Design review of an antibody Fv against mitomycin resistance protein McrB

The target was McrB from Streptomyces lavendulae: MTSSDGSDLTTLVNVGRSVARYFERIGITEIAQLRDRDPVELYERMSAAFGQRLDPCLLDTVMSAVDQAEGLPARPWWHYTPERKRLLAGEGHDRAGGTAGEGTA

The starting binder was an antibody Fv, made of a heavy-chain and a light-chain variable domain: VH: QVQLVQSGAEVKKPGASVKVSCKASGYYFRSFYLNWMRQAPGQGLEWMGWIFPIDGETTYADKFQGRVTFTLDTSISTAYMELSRLRSDDTAVYYCARGLNPRPGSPLAKWGQGTLVTVSS VL: DVVMTQSPLSLPVTLGQPASISCRSSQSLLHSDGDNYLHWYLQKPGQSPQLLIYLASIQKWGVPDRFSGSGSGTDFTLKISRVEAEDVGVYYCMQTIQLPYTFGQGTKLEIK

Predicted starting complex, target first:
């Protein structure tokens, strides 16, 4: 059941139970914890927690979640895809994959 | 905990160049555009341009094109603004700032402390 | 370039009274995504600018509730419901709808 108090991550657009579990794995359980956060850093922490590079589309949903926590309008997750591709194009594979992670994808 | 720490005040003569540094901490340096602004004494803010650390892409306001260069040292999470052929009307406090989000038109939520550059003979 | 015009440029206010600052742009700041790309900053004496309001009306987290923003298109307003001593400084609007980004001239708020 969805909480109406505004602290439950699943009240955010694009954040279902599976996305919420990625946040929970890195210690984020409340919307307030997303404020002033770097969505790329959160995605990298999620990838590190699972020991592998996660689906890049997860970063789209993380960017959306951080925006919503700051009060920006809710957008469909695909709105973020061009920005996410720019953010990951230079360093995303290197950072997400590290030396240890590139061979395991 | 996001911080942008700028280099100290500088005094320069007309015709010289100045290079201001902006060291970032508390976030992934490459994730966000870094914007440069200036503010002449007693005057308003003026946007000079930005650099995107992932690809080094720069945009300069037309007024500064040809005199300003933005560069990076990603190994120490530091951006630089170099302004050449200084004139007395370049006397200003120079700021670096990072957006609220990674988008280029993001509102500027995190500002450095400012660097006073004084140009006098 | 988009020209940003603020009024008034000087705003003396009695403590506890409301204040209102206008910002007009030479072009619409309304983006096709439905948002107005207009932001408000406060520069307190001796400090760097701090973000107060973004996208015309969204209050930055941690900014007191007495600050609010409104407007659309070319005409925007920042309101302070009850001015406090800590509100002294220069207020700037800034557009980010198109390059080069531009600021208003500033409105200096002072306590009478």
């Amino acid at each position: 059941m969805t909480s109406s108090d505004g602290s439950d991550l699943t009240t955010l657009v694009n954040v279902g139970r599976s996305v919420a579990r990625y946040f929970e794995r890195i210690g984020i359980t409340e919307i307030a914890q997303l404020r002033d956060r770097d969505p790329v850093e959160l995605y990298e922490r999620m990838s590190a927690a699972f020991g592998q590079r996660l689906d890049p589309c997860l970063l789209d949903t993380v960017m959306s979640a951080v925006d919503q926590a700051e009060g920006l309008p809710a957008r469909p997750w695909w709105h973020y895809t061009p920005e996410r591709k720019r953010l990951l194009a230079g360093e995303g594979h290197d950072r997400a994959g590290g030396t240890a992670g590139e061979g395991t994808a | 905990q996001v911080q942008l720490v700028q280099s100290g005040a500088e005094v320069k003569k007309p015709g010289a160049s100045v290079k201001v540094s902006c060291k970032a901490s508390g976030y992934y340096f490459r994730s966000f555009y870094l914007n440069w602004m200036r503010q002449a004494p007693g005057q308003g803010l003026e946007w000079m341009g930005w650099i995107f650390p992932i690809d080094g892409e720069t945009t300069y306001a037309d007024k500064f094109q040809g005199r300003v260069t933005f560069t990076l040292d990603t190994s120490i999470s530091t951006a630089y603004m170099e302004l050449s052929r200084l004139r007395s009307d370049d006397t200003a406090v120079y700021y670096c700032a990072r957006g609220l989000n990674p988008r280029p038109g993001s509102p500027l939520a995190k500002w450095g402390q400012g660097t006073l550059v004084t140009v006098s003979s | 370039d988009v020209v940003m015009t603020q009024s008034p440029l000087s705003l003396p206010v009695t403590l506890g009274q409301p204040a209102s600052i206008s910002c007009r742009s030479s072009q619409s700041l309304l983006h096709s995504d439905g948002d107005n790309y207009l932001h408000w900053y406060l520069q307190k004496p001796g400090q760097s600018p701090q973000l107060l309001i973004y996208l015309a009306s969204i209050q930055k987290w941690g900014v007191p509730d007495r600050f609010s923003g409104s407007g659309s298109g070319t005409d925007f307003t920042l309101k302070i419901s009850r001015v406090e001593a800590e509100d002294v400084g220069v207020y700037y609007c800034m557009q980010t709808i198109q390059l080069p980004y531009t600021f208003g001239q500033g409105t200096k708020l002072e306590i009478k």

The site on McrB combined helix and loop residues from three stretches, R35 to E44, D67 to R75 and Y80 to E91, with acidic, basic and hydrophobic side chains among them. Residues are numbered sequentially along each chain, without an antibody numbering scheme. All structures and changes in binding were computed predictions, and none was checked by experiment.

The first step made the swaps heavy-chain Y28K and light-chain D35I/W61Y, after which the binder was predicted to bind more loosely than the starting design. The swaps put a positive charge in CDR-H1, replaced an acid with a branched hydrophobic residue in CDR-L1 and shrank an aromatic ring system in CDR-L2. Neither design could be placed reliably on McrB, so contacts could not explain the loss. The starting design was kept.

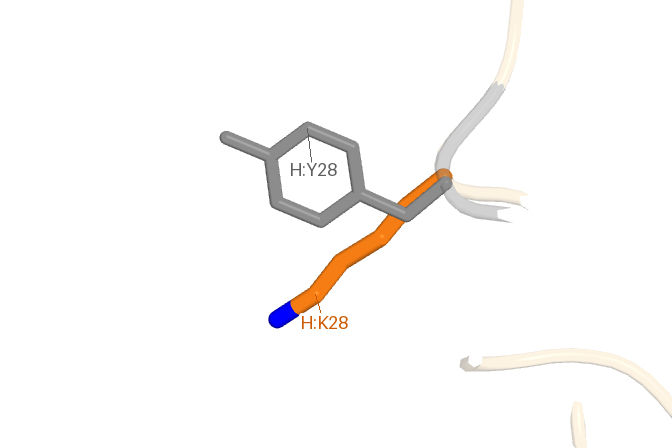
Heavy-chain Y28K, with the old binder laid onto the new pose, the old side chain gray and the new one orange; target residues are blue in close-ups, but none is near enough to be drawn here. Only one of the repeated predictions is pictured each time, with dashes for its possible hydrogen bonds; the text counts only contacts that most of the models share.

Heavy-chain F52Y/I54L with light-chain K60R seemed to leave predicted affinity lower than that of the starting design. All were conservative swaps, adding a hydroxyl and moving a side-chain branch in CDR-H2 while preserving a positive charge in CDR-L2. The binding geometry was again too uncertain to suggest a cause, and the variant was dropped.

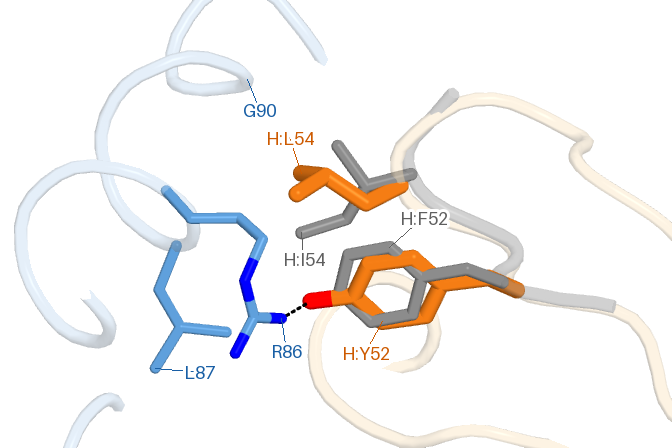
Heavy-chain F52Y/I54L, shown with target R86, L87 and G90.

With heavy-chain Y28W alone, predicted engagement with the target faded. Tryptophan offered a larger aromatic surface than tyrosine at this CDR-H1 position, but without a dependable pose there was no telling what the ring met. The starting design remained the best design so far.

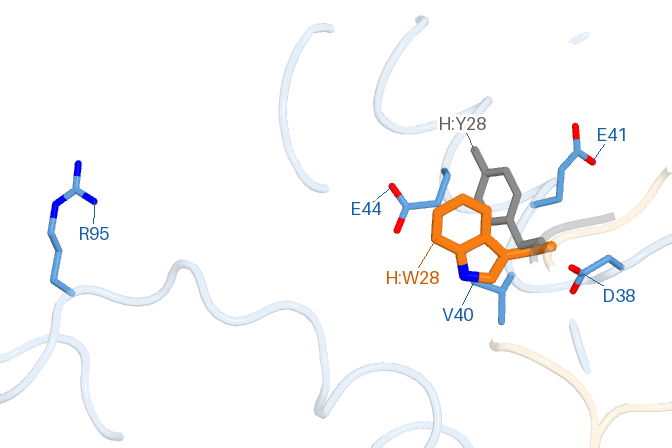
Heavy-chain Y28W, shown with target D38, V40, E41, E44 and R95.

A variant with heavy-chain Y28L/S31T and light-chain K60R was built from the starting design, and it was predicted to be by far the stronger binder. The Fv now had a credible pose. In CDR-H1, heavy-chain L28 lay against target V40 and E41 and hydrogen-bonded through its backbone to target D38. Heavy-chain T31 also hydrogen-bonded to D38 and rested against that residue and V40. In CDR-L2, light-chain R60 formed a salt bridge with target D36.

Leucine and the extra methyl group of threonine plausibly suited the small hydrophobic surface of target V40. Still, no swap could be credited separately, and light-chain K60R had already appeared in a losing combination. All three were carried forward.

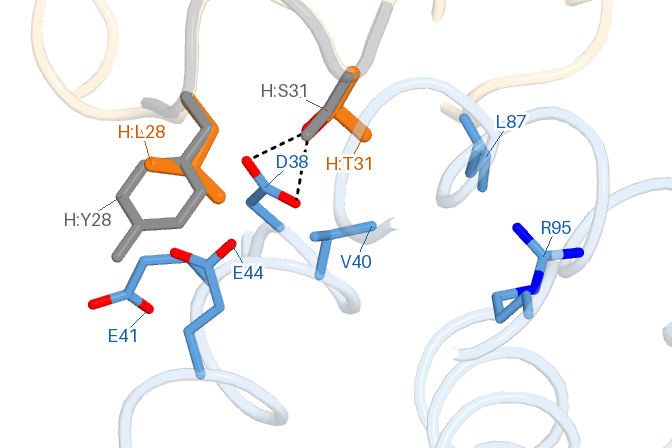
Heavy-chain Y28L/S31T, shown with target D38, V40, E41, E44, L87 and R95.

The binder was next changed by light-chain D33W, and the predicted result was impaired binding. The aspartate in CDR-L1 had only grazed target R75, whereas the tryptophan lay against it. Elsewhere, heavy-chain R30 gained a hydrogen bond to the backbone of target L87, and heavy-chain Y33 gained one to target R86 along with contact to target A100. Heavy-chain Y27 lost contact with target D38. That loss, or the removal of a negative charge near an arginine, may have outweighed the gains, though the contacts did not settle the matter. The aspartate stayed.

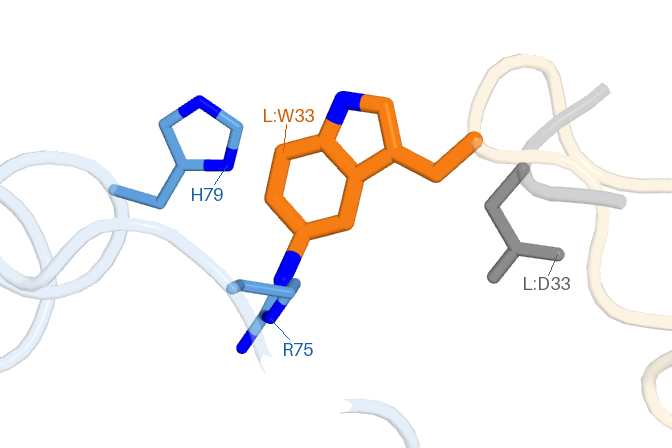
Light-chain D33W, shown with target R75 and H79.

After heavy-chain L100Y, the binder was expected to bind far more loosely than the best design so far. This CDR-H3 leucine had rested against target E70, and with tyrosine in its place the complex could no longer be modelled reliably. A longer, rigid ring may not have fitted the space that leucine filled. The swap was discarded.

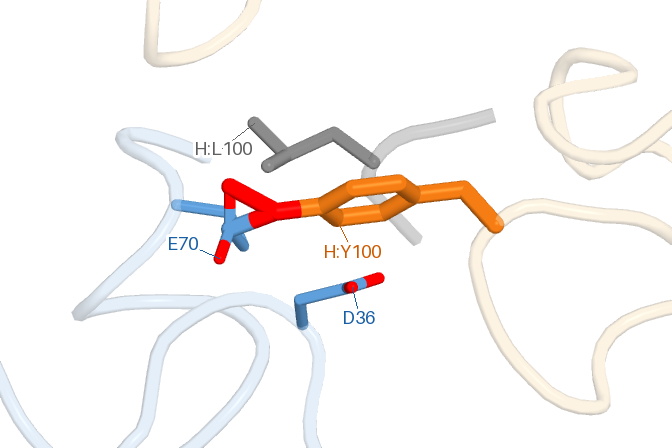
Heavy-chain L100Y, shown with target D36 and E70.

Heavy-chain I54F appeared to leave computed affinity much lower. The isoleucine in CDR-H2 had contacted target L87, and phenylalanine reached both L87 and G90. Heavy-chain Y33 and W50 gained hydrogen bonds to target D94, but heavy-chain R30 lost its salt bridge with target E91, and heavy-chain Y27 left target D38. The bulkier residue may have shifted the interface at the expense of more useful interactions. It was not retained.

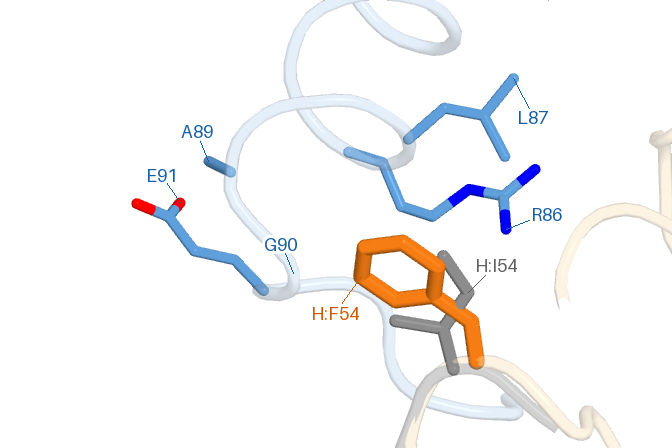
Heavy-chain I54F, with the old binder laid onto the new pose and target R86, L87, A89, G90 and E91 drawn.

With light-chain D35L, modelled engagement with the target intensified. This CDR-L1 position gave up a salt bridge with target R75 and instead settled against target P73. An exposed salt bridge often contributes little because water competes for both charges, so covering the nonpolar proline ring may have been the better trade. Isoleucine had been tried here in the first step, but alongside other swaps and without a settled pose, which made it a poor test of that idea.

Hydrogen bonds also appeared from heavy-chain R30 to the backbone of target L87 and from heavy-chain Y33 to target R86. Both had accompanied light-chain D33W too, so they did not guarantee a gain. Light-chain D35L joined the best design so far.

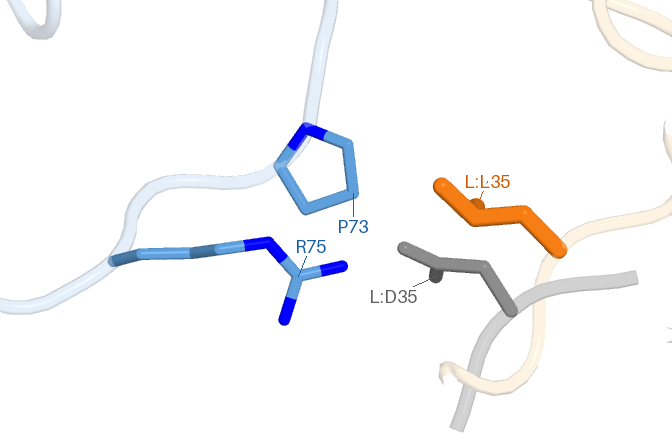
Light-chain D35L, shown with target P73 and R75.

Heavy-chain L28R and light-chain Y54N/W61D were built onto that design, giving what was predicted to be a much weaker binder. Beforehand, heavy-chain L28 had covered target V40 and E41, the light-chain framework residue Y54 had hydrogen-bonded to the backbone of target E70, and light-chain W61 had leaned on target R35. The variant had no trustworthy pose. Replacing hydrophobic and aromatic side chains with polar or charged ones probably removed useful packing, though the damage could not be assigned to any one swap. None was kept.

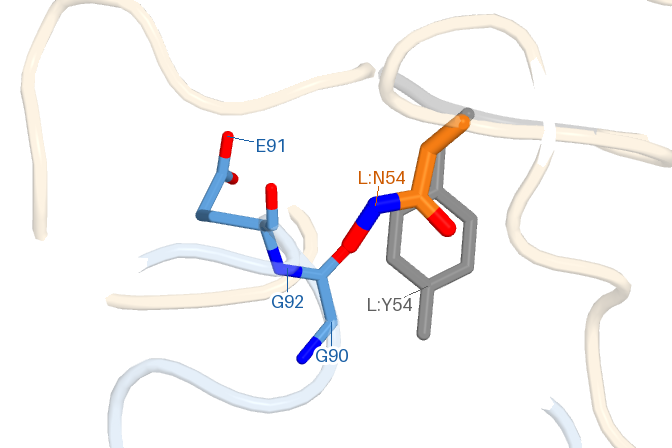
Light-chain Y54N, with the old binder laid onto the new pose and target G90, E91 and G92 drawn.

The next step changed the binder by heavy-chain E57D, with essentially no net effect on predicted binding. The shorter acid in CDR-H2 preserved the salt bridge with target R86, suggesting that charge mattered more than reach here. Heavy-chain R30 exchanged its bonds to target L87 and E91 for a hydrogen bond and contact with target H93, while packing against target D38 passed from heavy-chain T31 to L28. These shifts apparently balanced, and the glutamate was left in place.

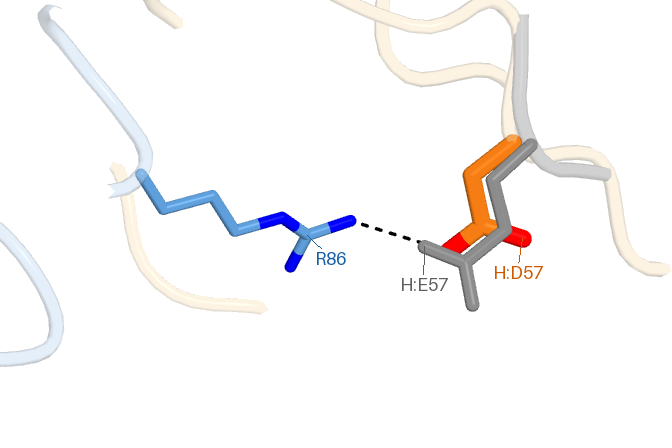
Heavy-chain E57D, shown with target R86.

After light-chain W61S, binding was predicted to be far looser. The tryptophan had lain against target R35, whereas serine only brushed R35 and M1. A broad aromatic face suits an arginine side chain, and its removal was a likely cause. Heavy-chain T31 also lost its packing against target D38, and heavy-chain Y33 lost its hydrogen bond to target R86. New hydrogen bonds from the heavy chain to R95, T99 and T104 in the target's tail evidently did not compensate. The tryptophan stayed.

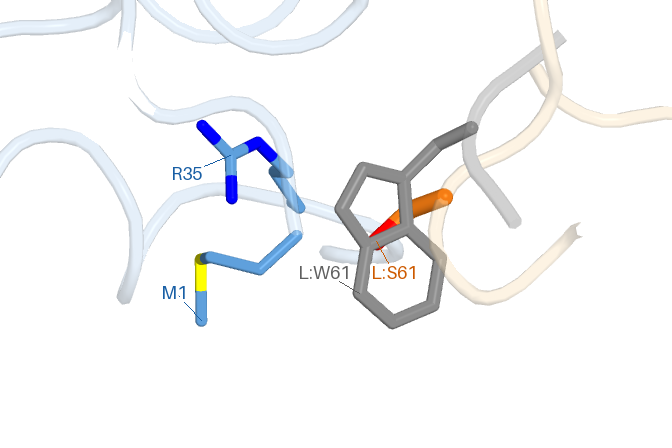
Light-chain W61S, shown with target M1 and R35.

Heavy-chain L100N with light-chain D33E/I58H seemed to leave modelled affinity far lower. Heavy-chain L100 had contacted target E70, light-chain I58 in CDR-L2 had sat against target G71, and light-chain D33 had been at the edge of target R75. The variant could not be positioned with any certainty. More polar side chains may have suited the surface at target E70 and G71 poorly, but the combined swaps left the cause open. All were rejected.

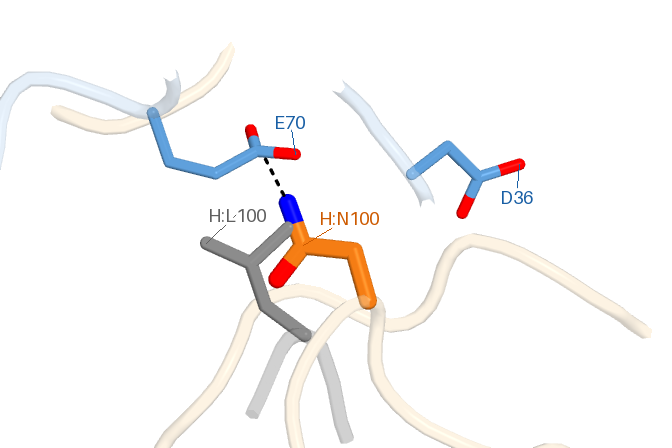
Heavy-chain L100N, shown with target D36 and E70.

With heavy-chain I54A, predicted engagement intensified slightly. Isoleucine had pressed against target L87, while alanine made only glancing contact with target R86 and L87. Together with the large loss for phenylalanine, this suggested a position with little room, where a small side chain let its neighbours settle. The alanine was carried forward.

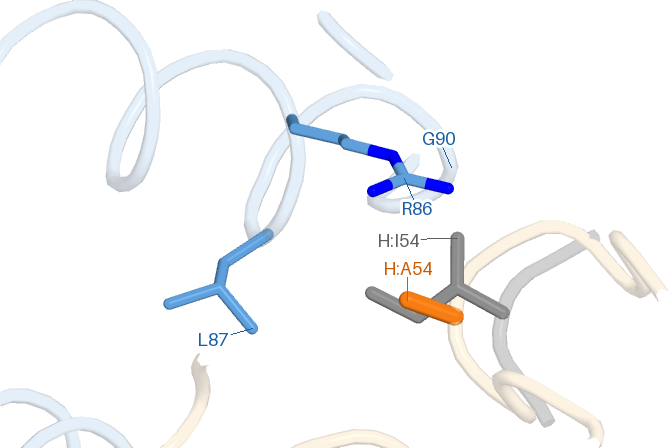
Heavy-chain I54A, shown with target R86, L87 and G90.

The heavy-chain T31N variant was built from the best design so far and was computed to be much the weaker binder. Asparagine kept the hydrogen bond to target D38 and the contact with target V40, but no longer packed against D38, which heavy-chain L28 now did. Heavy-chain R30 traded its salt bridge with target E91 and its bond to the L87 backbone for hydrogen bonds to the backbones of target G90 and E91. Heavy-chain Y33 lost its bond to target R86. Threonine's compact, branched shape may have held CDR-H1 in a way that asparagine could not, and the swap was dropped.

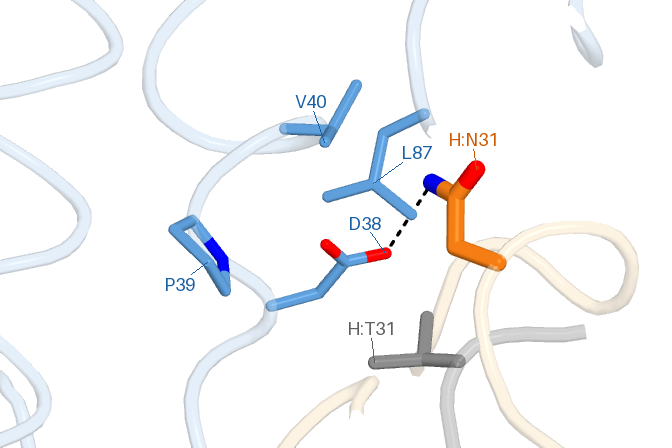
Heavy-chain T31N, shown with target D38, P39, V40 and L87.

The best design overall carried heavy-chain Y28L/S31T/I54A and light-chain D35L/K60R. It had a confidently modelled interface and was predicted to bind far better than the starting design.

Its sequence was: VH: QVQLVQSGAEVKKPGASVKVSCKASGYLFRTFYLNWMRQAPGQGLEWMGWIFPADGETTYADKFQGRVTFTLDTSISTAYMELSRLRSDDTAVYYCARGLNPRPGSPLAKWGQGTLVTVSS VL: DVVMTQSPLSLPVTLGQPASISCRSSQSLLHSDGLNYLHWYLQKPGQSPQLLIYLASIQRWGVPDRFSGSGSGTDFTLKISRVEAEDVGVYYCMQTIQLPYTFGQGTKLEIK

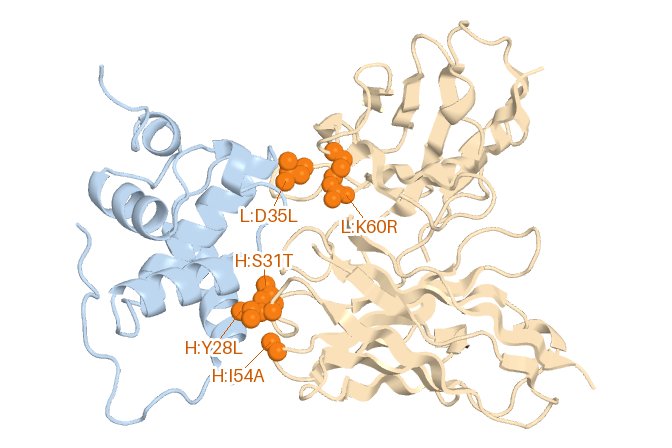
The whole final complex, with the target pale blue, the binder pale orange and the side chains that differ from the start as orange spheres.

On the heavy chain, the predictions favored L28 and T31 against target D38, V40 and E41, with threonine the better supported by a single swap. Around target R86 and L87, they favored a small residue at heavy-chain position 54 and accepted either acid at 57. In the final model, heavy-chain Y33, F52 and D55 also engaged target R86, heavy-chain R30 paired with target E91, and heavy-chain R103 paired with target D67 and E83, although none of these was tested alone. Leucine remained the preferred residue at heavy-chain position 100, against target E70.

On the light chain, the predictions favored leucine at 35 against target P73, tryptophan at 61 against target R35, and aspartate at 33, which formed a salt bridge with target R75 in the final model. Light-chain R60 paired with target D36, and light-chain Y54 and I58 met target E70 and G71, but these were only changed in combinations. The predictions argued against large aromatics at heavy-chain 54 and 100 or light-chain 33, tryptophan at heavy-chain 28, asparagine at heavy-chain 31 and serine at light-chain 61. They also gave no reason to pursue contacts with the target's tail at the expense of those around target D38.